Side-chain substitutions in a minibinder against a TIGR00725 family protein

The target is a TIGR00725 family protein from Pseudomonadota.

Target sequence: MRTPVAVIGTRTPTPAQEQAAEQTGLLLARHGLTVLCGGRAGVMEAVCRGVAHGGGLSIGLLPDTEPEAANPYVTVPLATGIGVARNALIARAAHSLIAIGGGYGTLSEIAFALQFGRPVFLLEGAPAVDGATRCANPDEALEQVAHTVLRLPVSAAT

Starting binder sequence: MITEEEVEKLSDEEYAALMRKYFGPDVSDEESAERVEEASRFYGGSVAMRAVFLNIAKRENNK

All structures and binding effects described here are computed rather than measured.

The first variant, F42D/A48E/I56V, is predicted to be a much stronger binder than the starting design. In binder helix 3, F42 rests on target T3, H95 and V149, whereas D42 hydrogen-bonds to the backbone of target M1. In helix 4, E48 keeps the contact with target H31, and the smaller V56 holds target H147 while trading A146 and L150 for E143. Binder F23 and E60 also gain contact with target L152. No substitution can be credited individually, and all three enter the working design.

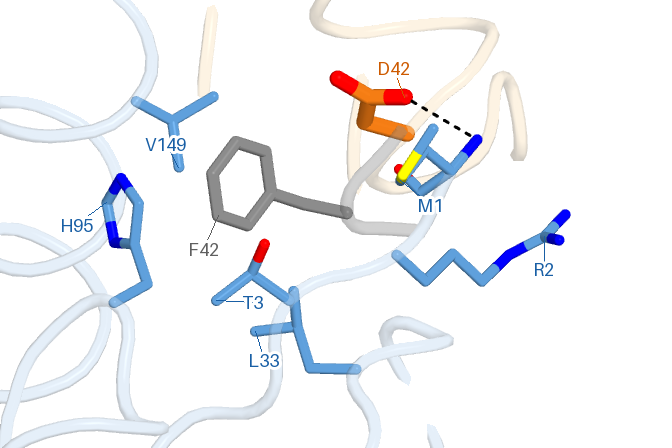
F42D near target M1, T3, H95 and V149, with the old side chain gray, the new one orange and target residues blue. Each close-up shows one of several predicted models, with close polar atoms joined by dashes; the text follows the consensus of the predictions, so the two can differ.

The effect of E38Q/A39S/R59Y is predicted to be strongly unfavorable. Binder E38 and R59 form salt bridges with target R151 and E143, and A39 grazes target V149 and L150. Removing both charges plausibly costs attraction, but the variant has no reliable modelled pose in which to check this.

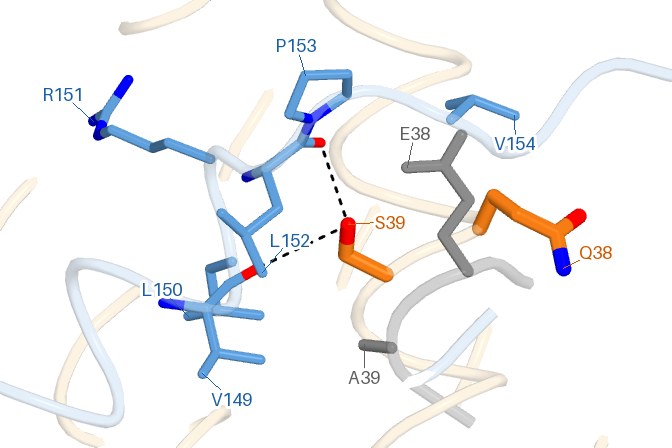
A39S and E38Q beside target V149, L150 and R151.

S40N/R50Q/F53L is predicted to produce much looser binding. Binder S40 and R50 have no lasting target contacts, while F53, in helix 4, lies against target A146, V149 and L150. That makes F53L the natural suspect, although the variant cannot be placed on the target with confidence.

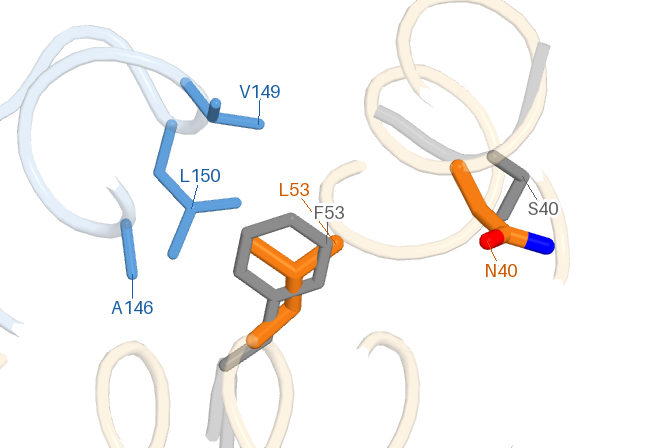
F53L and S40N, with target A146, V149 and L150.

The complex with D26V/F53L/R59K is predicted to hold together far less tightly than that of the working design. V26, in a binder loop, only brushes target L152, and K59 preserves the salt bridge to target E143. L53 loses target V149, and binder E38 loses its salt bridge to target R151, so the damage may extend beyond the substituted sites.

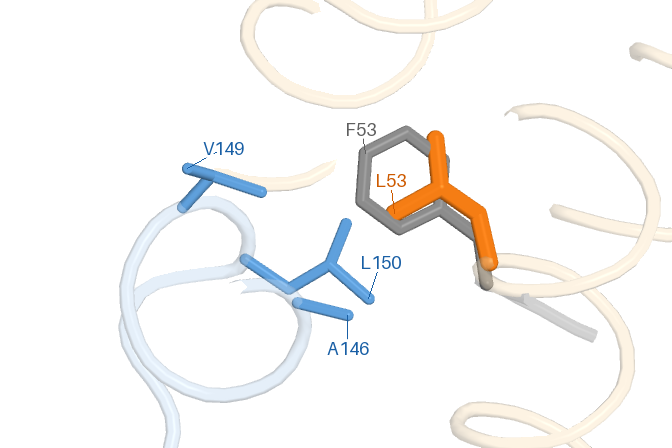
F53L with target A146, V149 and L150.

With F53L alone, predicted affinity is much lower. Leucine reaches the same target residues as phenylalanine: A146, V149 and L150. Elsewhere, however, binder F23 leaves target L152, and binder R35 loses a hydrogen bond to the backbone of target L150. In this setting, the smaller side chain seems to alter how its neighbors sit.

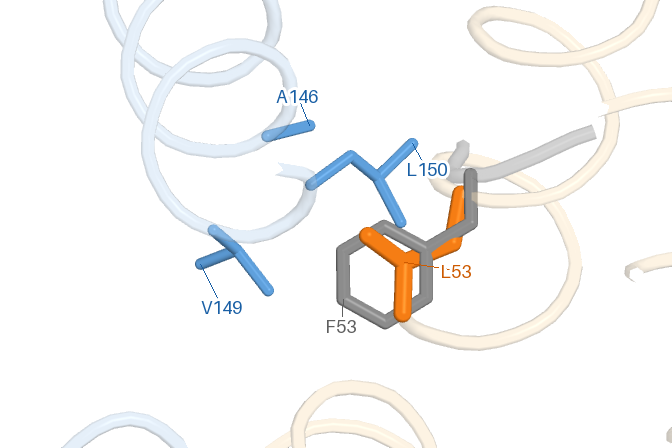
F53L facing target A146, V149 and L150.

R20K/R41E/F53L is expected to be a weaker binder than the working design. Binder position 20 stays clear of the target, and reversing the charge at 41 leaves only a glancing contact with target R2. L53 keeps its hydrophobic partners, but binder F23 again loses target L152. The contacts do not explain why the penalty is milder than for F53L alone.

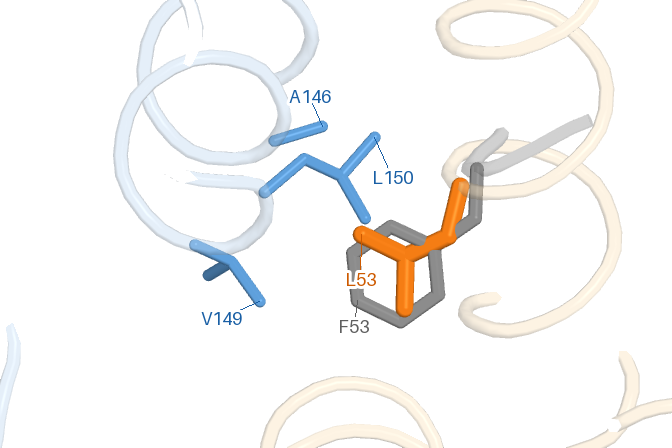
F53L alongside target A146, V149 and L150.

D26V/F53L/K58I has an unfavorable computed effect on binding. Binder V26 skims target L152, position 58 makes no steady contact, and L53 retains the partners of F53. As in the other modelled F53L complexes, binder V56 shifts from target E143 to L150, suggesting that helix 4 settles differently.

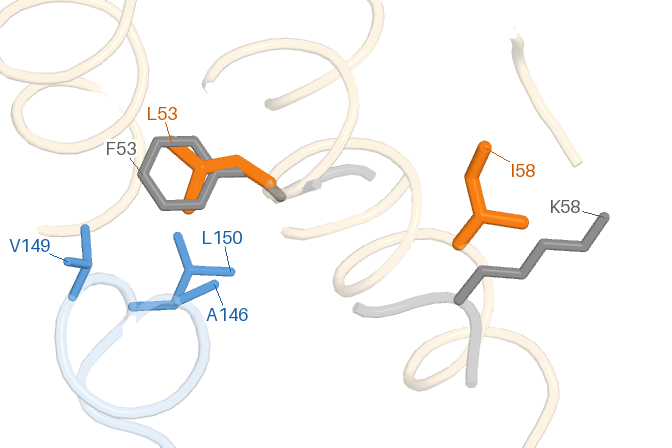
F53L and K58I, with target A146, V149 and L150.

D26V by itself produces much looser predicted binding. The aspartate has no persistent target contact, and valine gains little more than proximity to target L152. Meanwhile, binder M19 and R35 lose their contacts with target L150. Aspartate often stabilizes loops, so D26 may help to position the helices on either side.

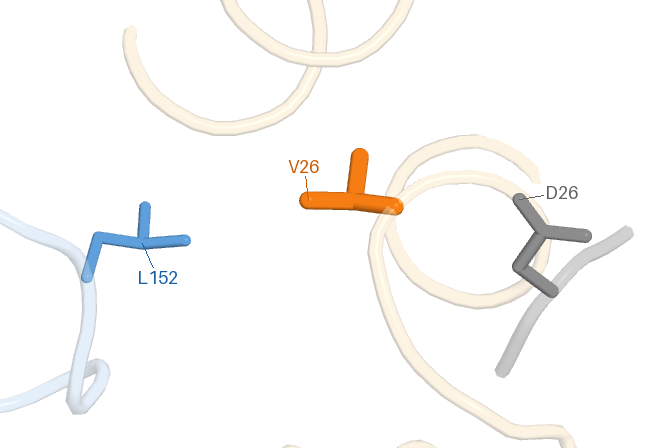
D26V near target L152, with the old binder laid onto the new pose.

The R41F/M49I/V56L variant is predicted to bind far less tightly. In the working design, binder R41 grazes target M1 and R2, M49 touches target H31, and V56 lies against target E143 and H147. Branching at 49 or added bulk at 41 or 56 could spoil the fit, but no dependable pose emerges. The working design still carries only the first variant's substitutions.

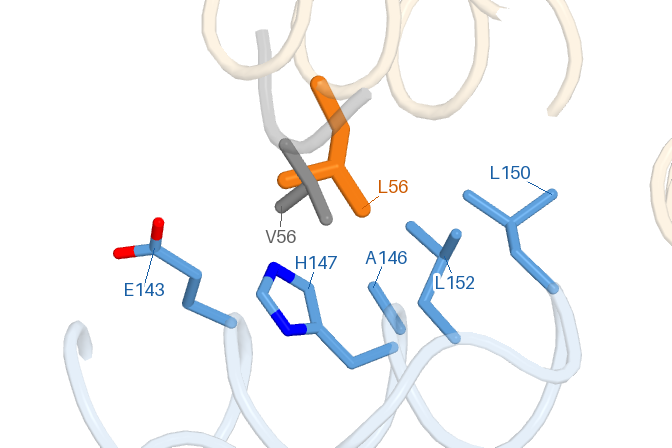
V56L among target E143, A146, H147 and L150.

Predicted affinity is higher with D42M. Aspartate at this helix 3 position hydrogen-bonds to the backbone of target M1, whereas methionine packs against target L33, H95 and V149. A flexible, nonpolar side chain probably suits this largely hydrophobic patch, and covering it appears to be worth more than the hydrogen bond. M42 joins the working design.

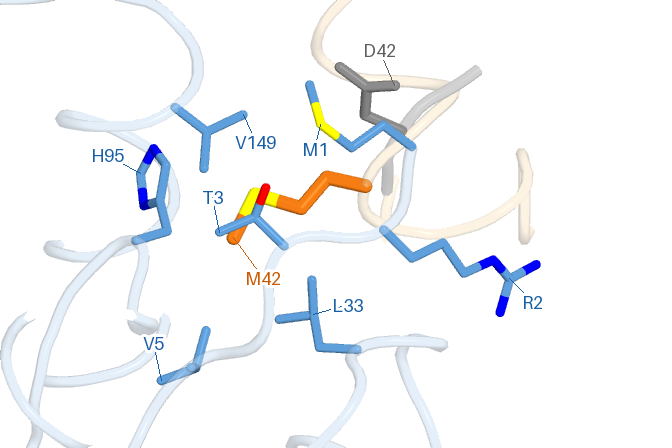
D42M with target M1, L33, H95 and V149.

K58I is predicted to be a weaker binder than the new working design. Neither side chain at this helix 4 position engages the target, so contacts do not explain the result. Isoleucine may simply suit the binder's own helix less well than lysine.

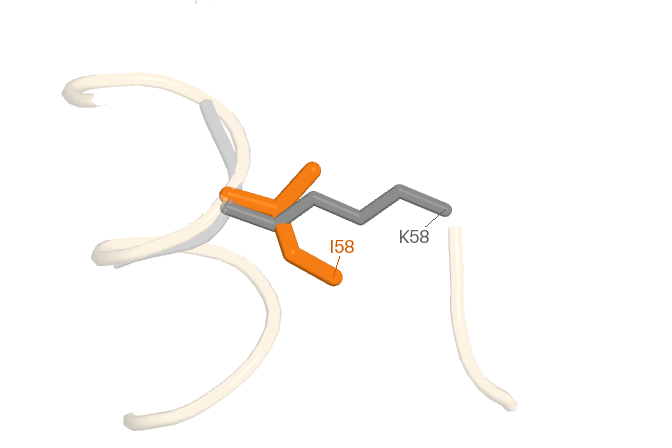
K58I, with no target residue close enough to be drawn.

The predicted effect of I2M/M42D/S46N is unfavorable. Binder position 2 stays off the interface. In the loop before helix 4, S46 hydrogen-bonds to the backbone of target H31, while N46 bonds to that of target R30 instead. D42 gives up target L33, H95 and V149 for a backbone hydrogen bond to M1, and this lost packing is the likeliest cost.

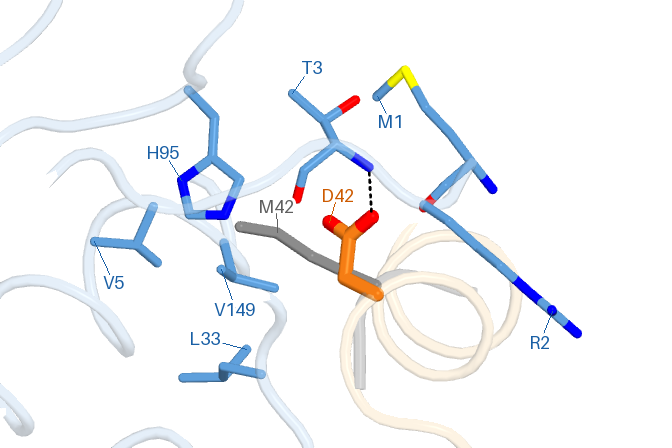
M42D with target M1, L33, H95 and V149.

E34R/R35L/M49K is expected to produce much looser binding, and its pose is uncertain. Binder E34 pairs with target R151, so arginine there would replace attraction with repulsion. R35L removes a residue that hydrogen-bonds to the backbone of target L150. M49K puts a charge where methionine nestles against target H31, L33, L142 and A146. Any of these could account for the loss.

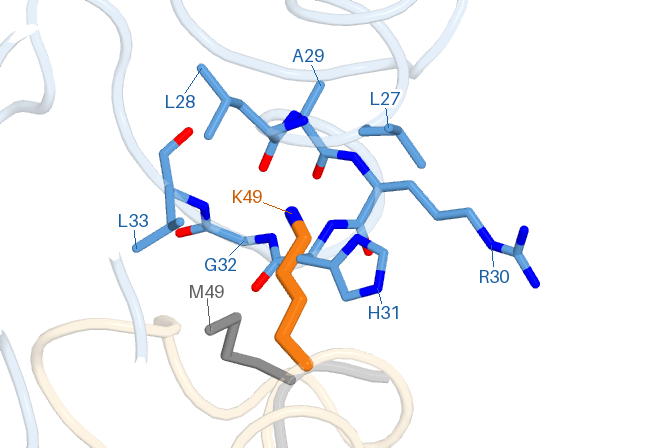
M49K near target H31 and L33, with the variant laid onto the earlier design's pose.

The complex with E4W/F53L/V56I is predicted to be far less tightly bound. W4, in binder helix 1, gains target R30, and I56 adds target A146 and L150, but L53 keeps only L150. Binder M42 also loses target L33 and H95, and binder E38 loses its salt bridge to target R151. The new contacts apparently fail to repay the established ones they replace.

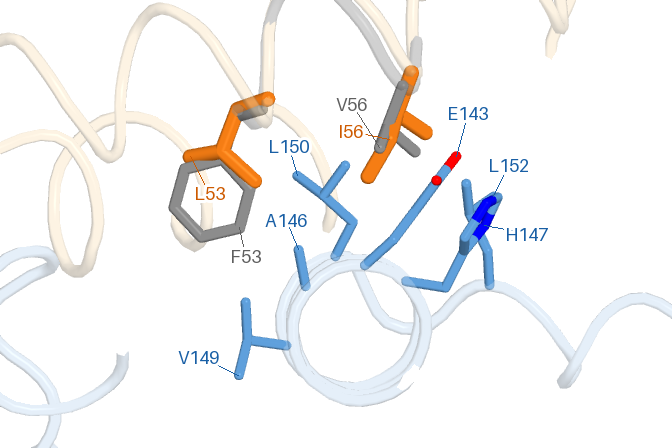
V56I and F53L with target E143, A146, H147, V149 and L150.

For F23L/F53L/R59K, predicted affinity is higher than for the working design. In binder helix 2, F23 packs against target L150 and L152, whereas L23 just reaches L152. L53 retains target A146, V149 and L150, and K59 gives up the salt bridge to target E143. These sparser contacts do not explain the gain. F23L is the only substitution not already seen alongside F53L, so the two leucines may fit well together, but no variant isolates this. All three substitutions are carried forward.

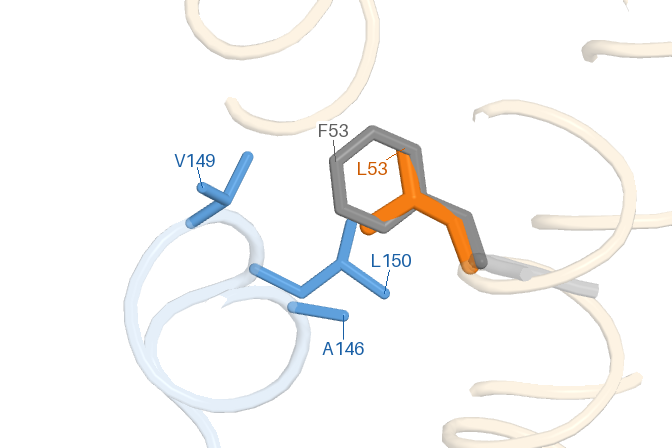
F53L next to target A146, V149 and L150.

As a variant of this working design, L18K/M42D/S46N is predicted to be a weaker binder. Binder position 18 makes no steady target contact, and N46 again moves its hydrogen bond from the backbone of target H31 to that of R30. D42 bonds to the backbone of target M1 and R2 but abandons L33, H95 and V149. Polar contacts at the target's N-terminus seem a poor exchange for that packing.

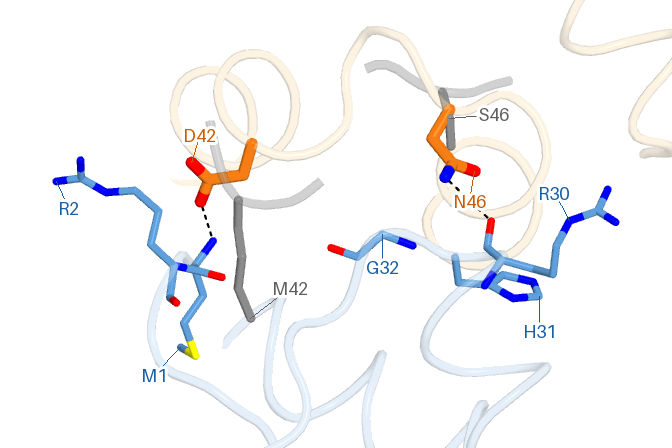
M42D and S46N with target M1, R2, R30 and H31, the old binder laid onto the new pose.

E48N/V52L/L53V has a strongly unfavorable computed effect. Along binder helix 4, N48 adds target R30, and L52 presses on target H31, L142 and A146, which V52 only grazes. The short V53, however, keeps L150 while losing target A146 and V149. Moving bulk from position 53 to 52 may leave this hydrophobic surface poorly covered.

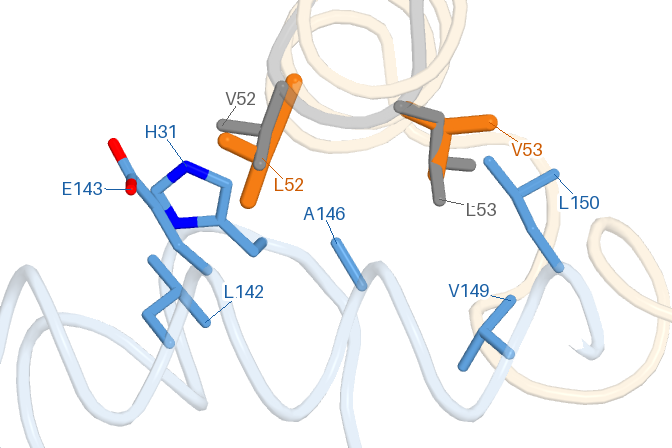
L53V and V52L with target H31, L142, A146, V149 and L150.

E38Y/S46Q/L53R produces much looser predicted binding, with no trustworthy pose. Tyrosine cannot form the salt bridge that binder E38 makes with target R151, and glutamine may be too long to copy the bond from S46 to the backbone of target H31. Arginine at 53 would bring a charge against nonpolar target A146, V149 and L150.

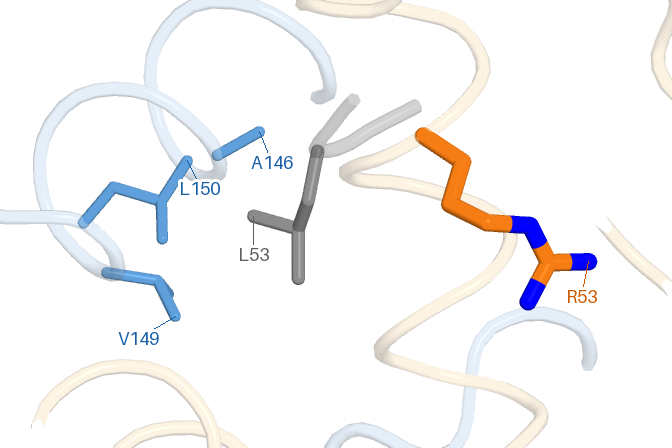
L53R near target A146, V149 and L150, with the variant laid onto the earlier design's pose.

The M42D variant is predicted to bind far less tightly than the working design. Aspartate leaves target L33, H95 and V149 and only skims M1 and R2. Binder Y43 picks up target H95 and V149, apparently without compensating. This single substitution confirms the predicted preference for methionine over aspartate, and M42 stays.

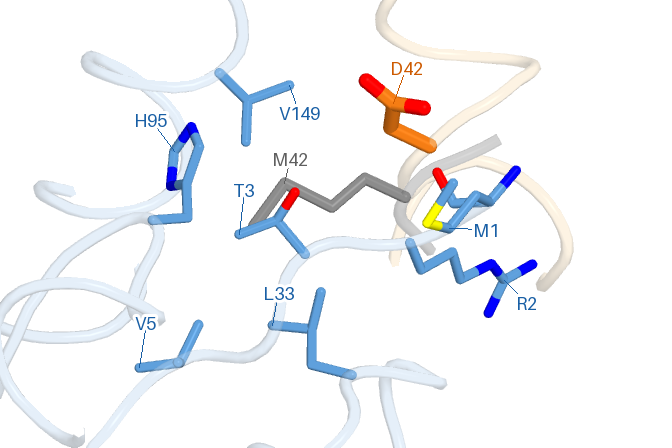
M42D beside target M1, R2, L33, H95 and V149.

The best design overall is the F23L/F53L/R59K variant, which differs from the start by F23L, F42M, A48E, F53L, I56V and R59K. It has a confidently modelled interface and is predicted to bind much more strongly than the starting design.

Final binder sequence: MITEEEVEKLSDEEYAALMRKYLGPDVSDEESAERVEEASRMYGGSVEMRAVLLNVAKKENNK

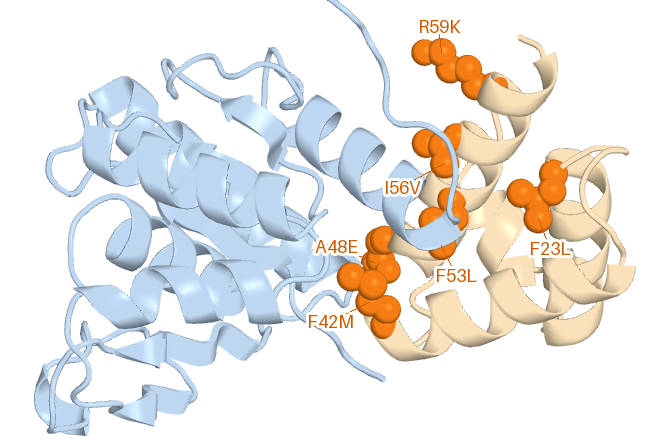
The whole final complex, with the target pale blue, the binder pale orange and side chains that differ from the start as orange spheres.

The predictions favor a nonpolar center built on binder positions 42, 49, 53 and 56. Methionine at 42 covers target L33, H95 and V149, and methionine at 49 covers target H31, L33 and A146. Position 53 needs a sizable hydrophobic side chain against target A146, V149 and L150: phenylalanine is preferred in the earlier backgrounds, and leucine is favored only in the company of L23 and K59. The best designs keep a compact valine at 56, beside target E143 and H147.

Around this center, the predictions favor keeping acidic binder residues such as E31 and E38 near target R151, along with binder R35 and S46 for their hydrogen bonds to the backbone of target L150 and H31. The salt bridge from position 59 to target E143 appears dispensable. Replacing M42 with aspartate is disfavored, as are the hydrophobic substitutions D26V and K58I, even though those two sites make no steady target contact. Charges at 49 or 53, valine at 53 and larger residues at 56 are also best avoided, although that evidence comes only from combined substitutions.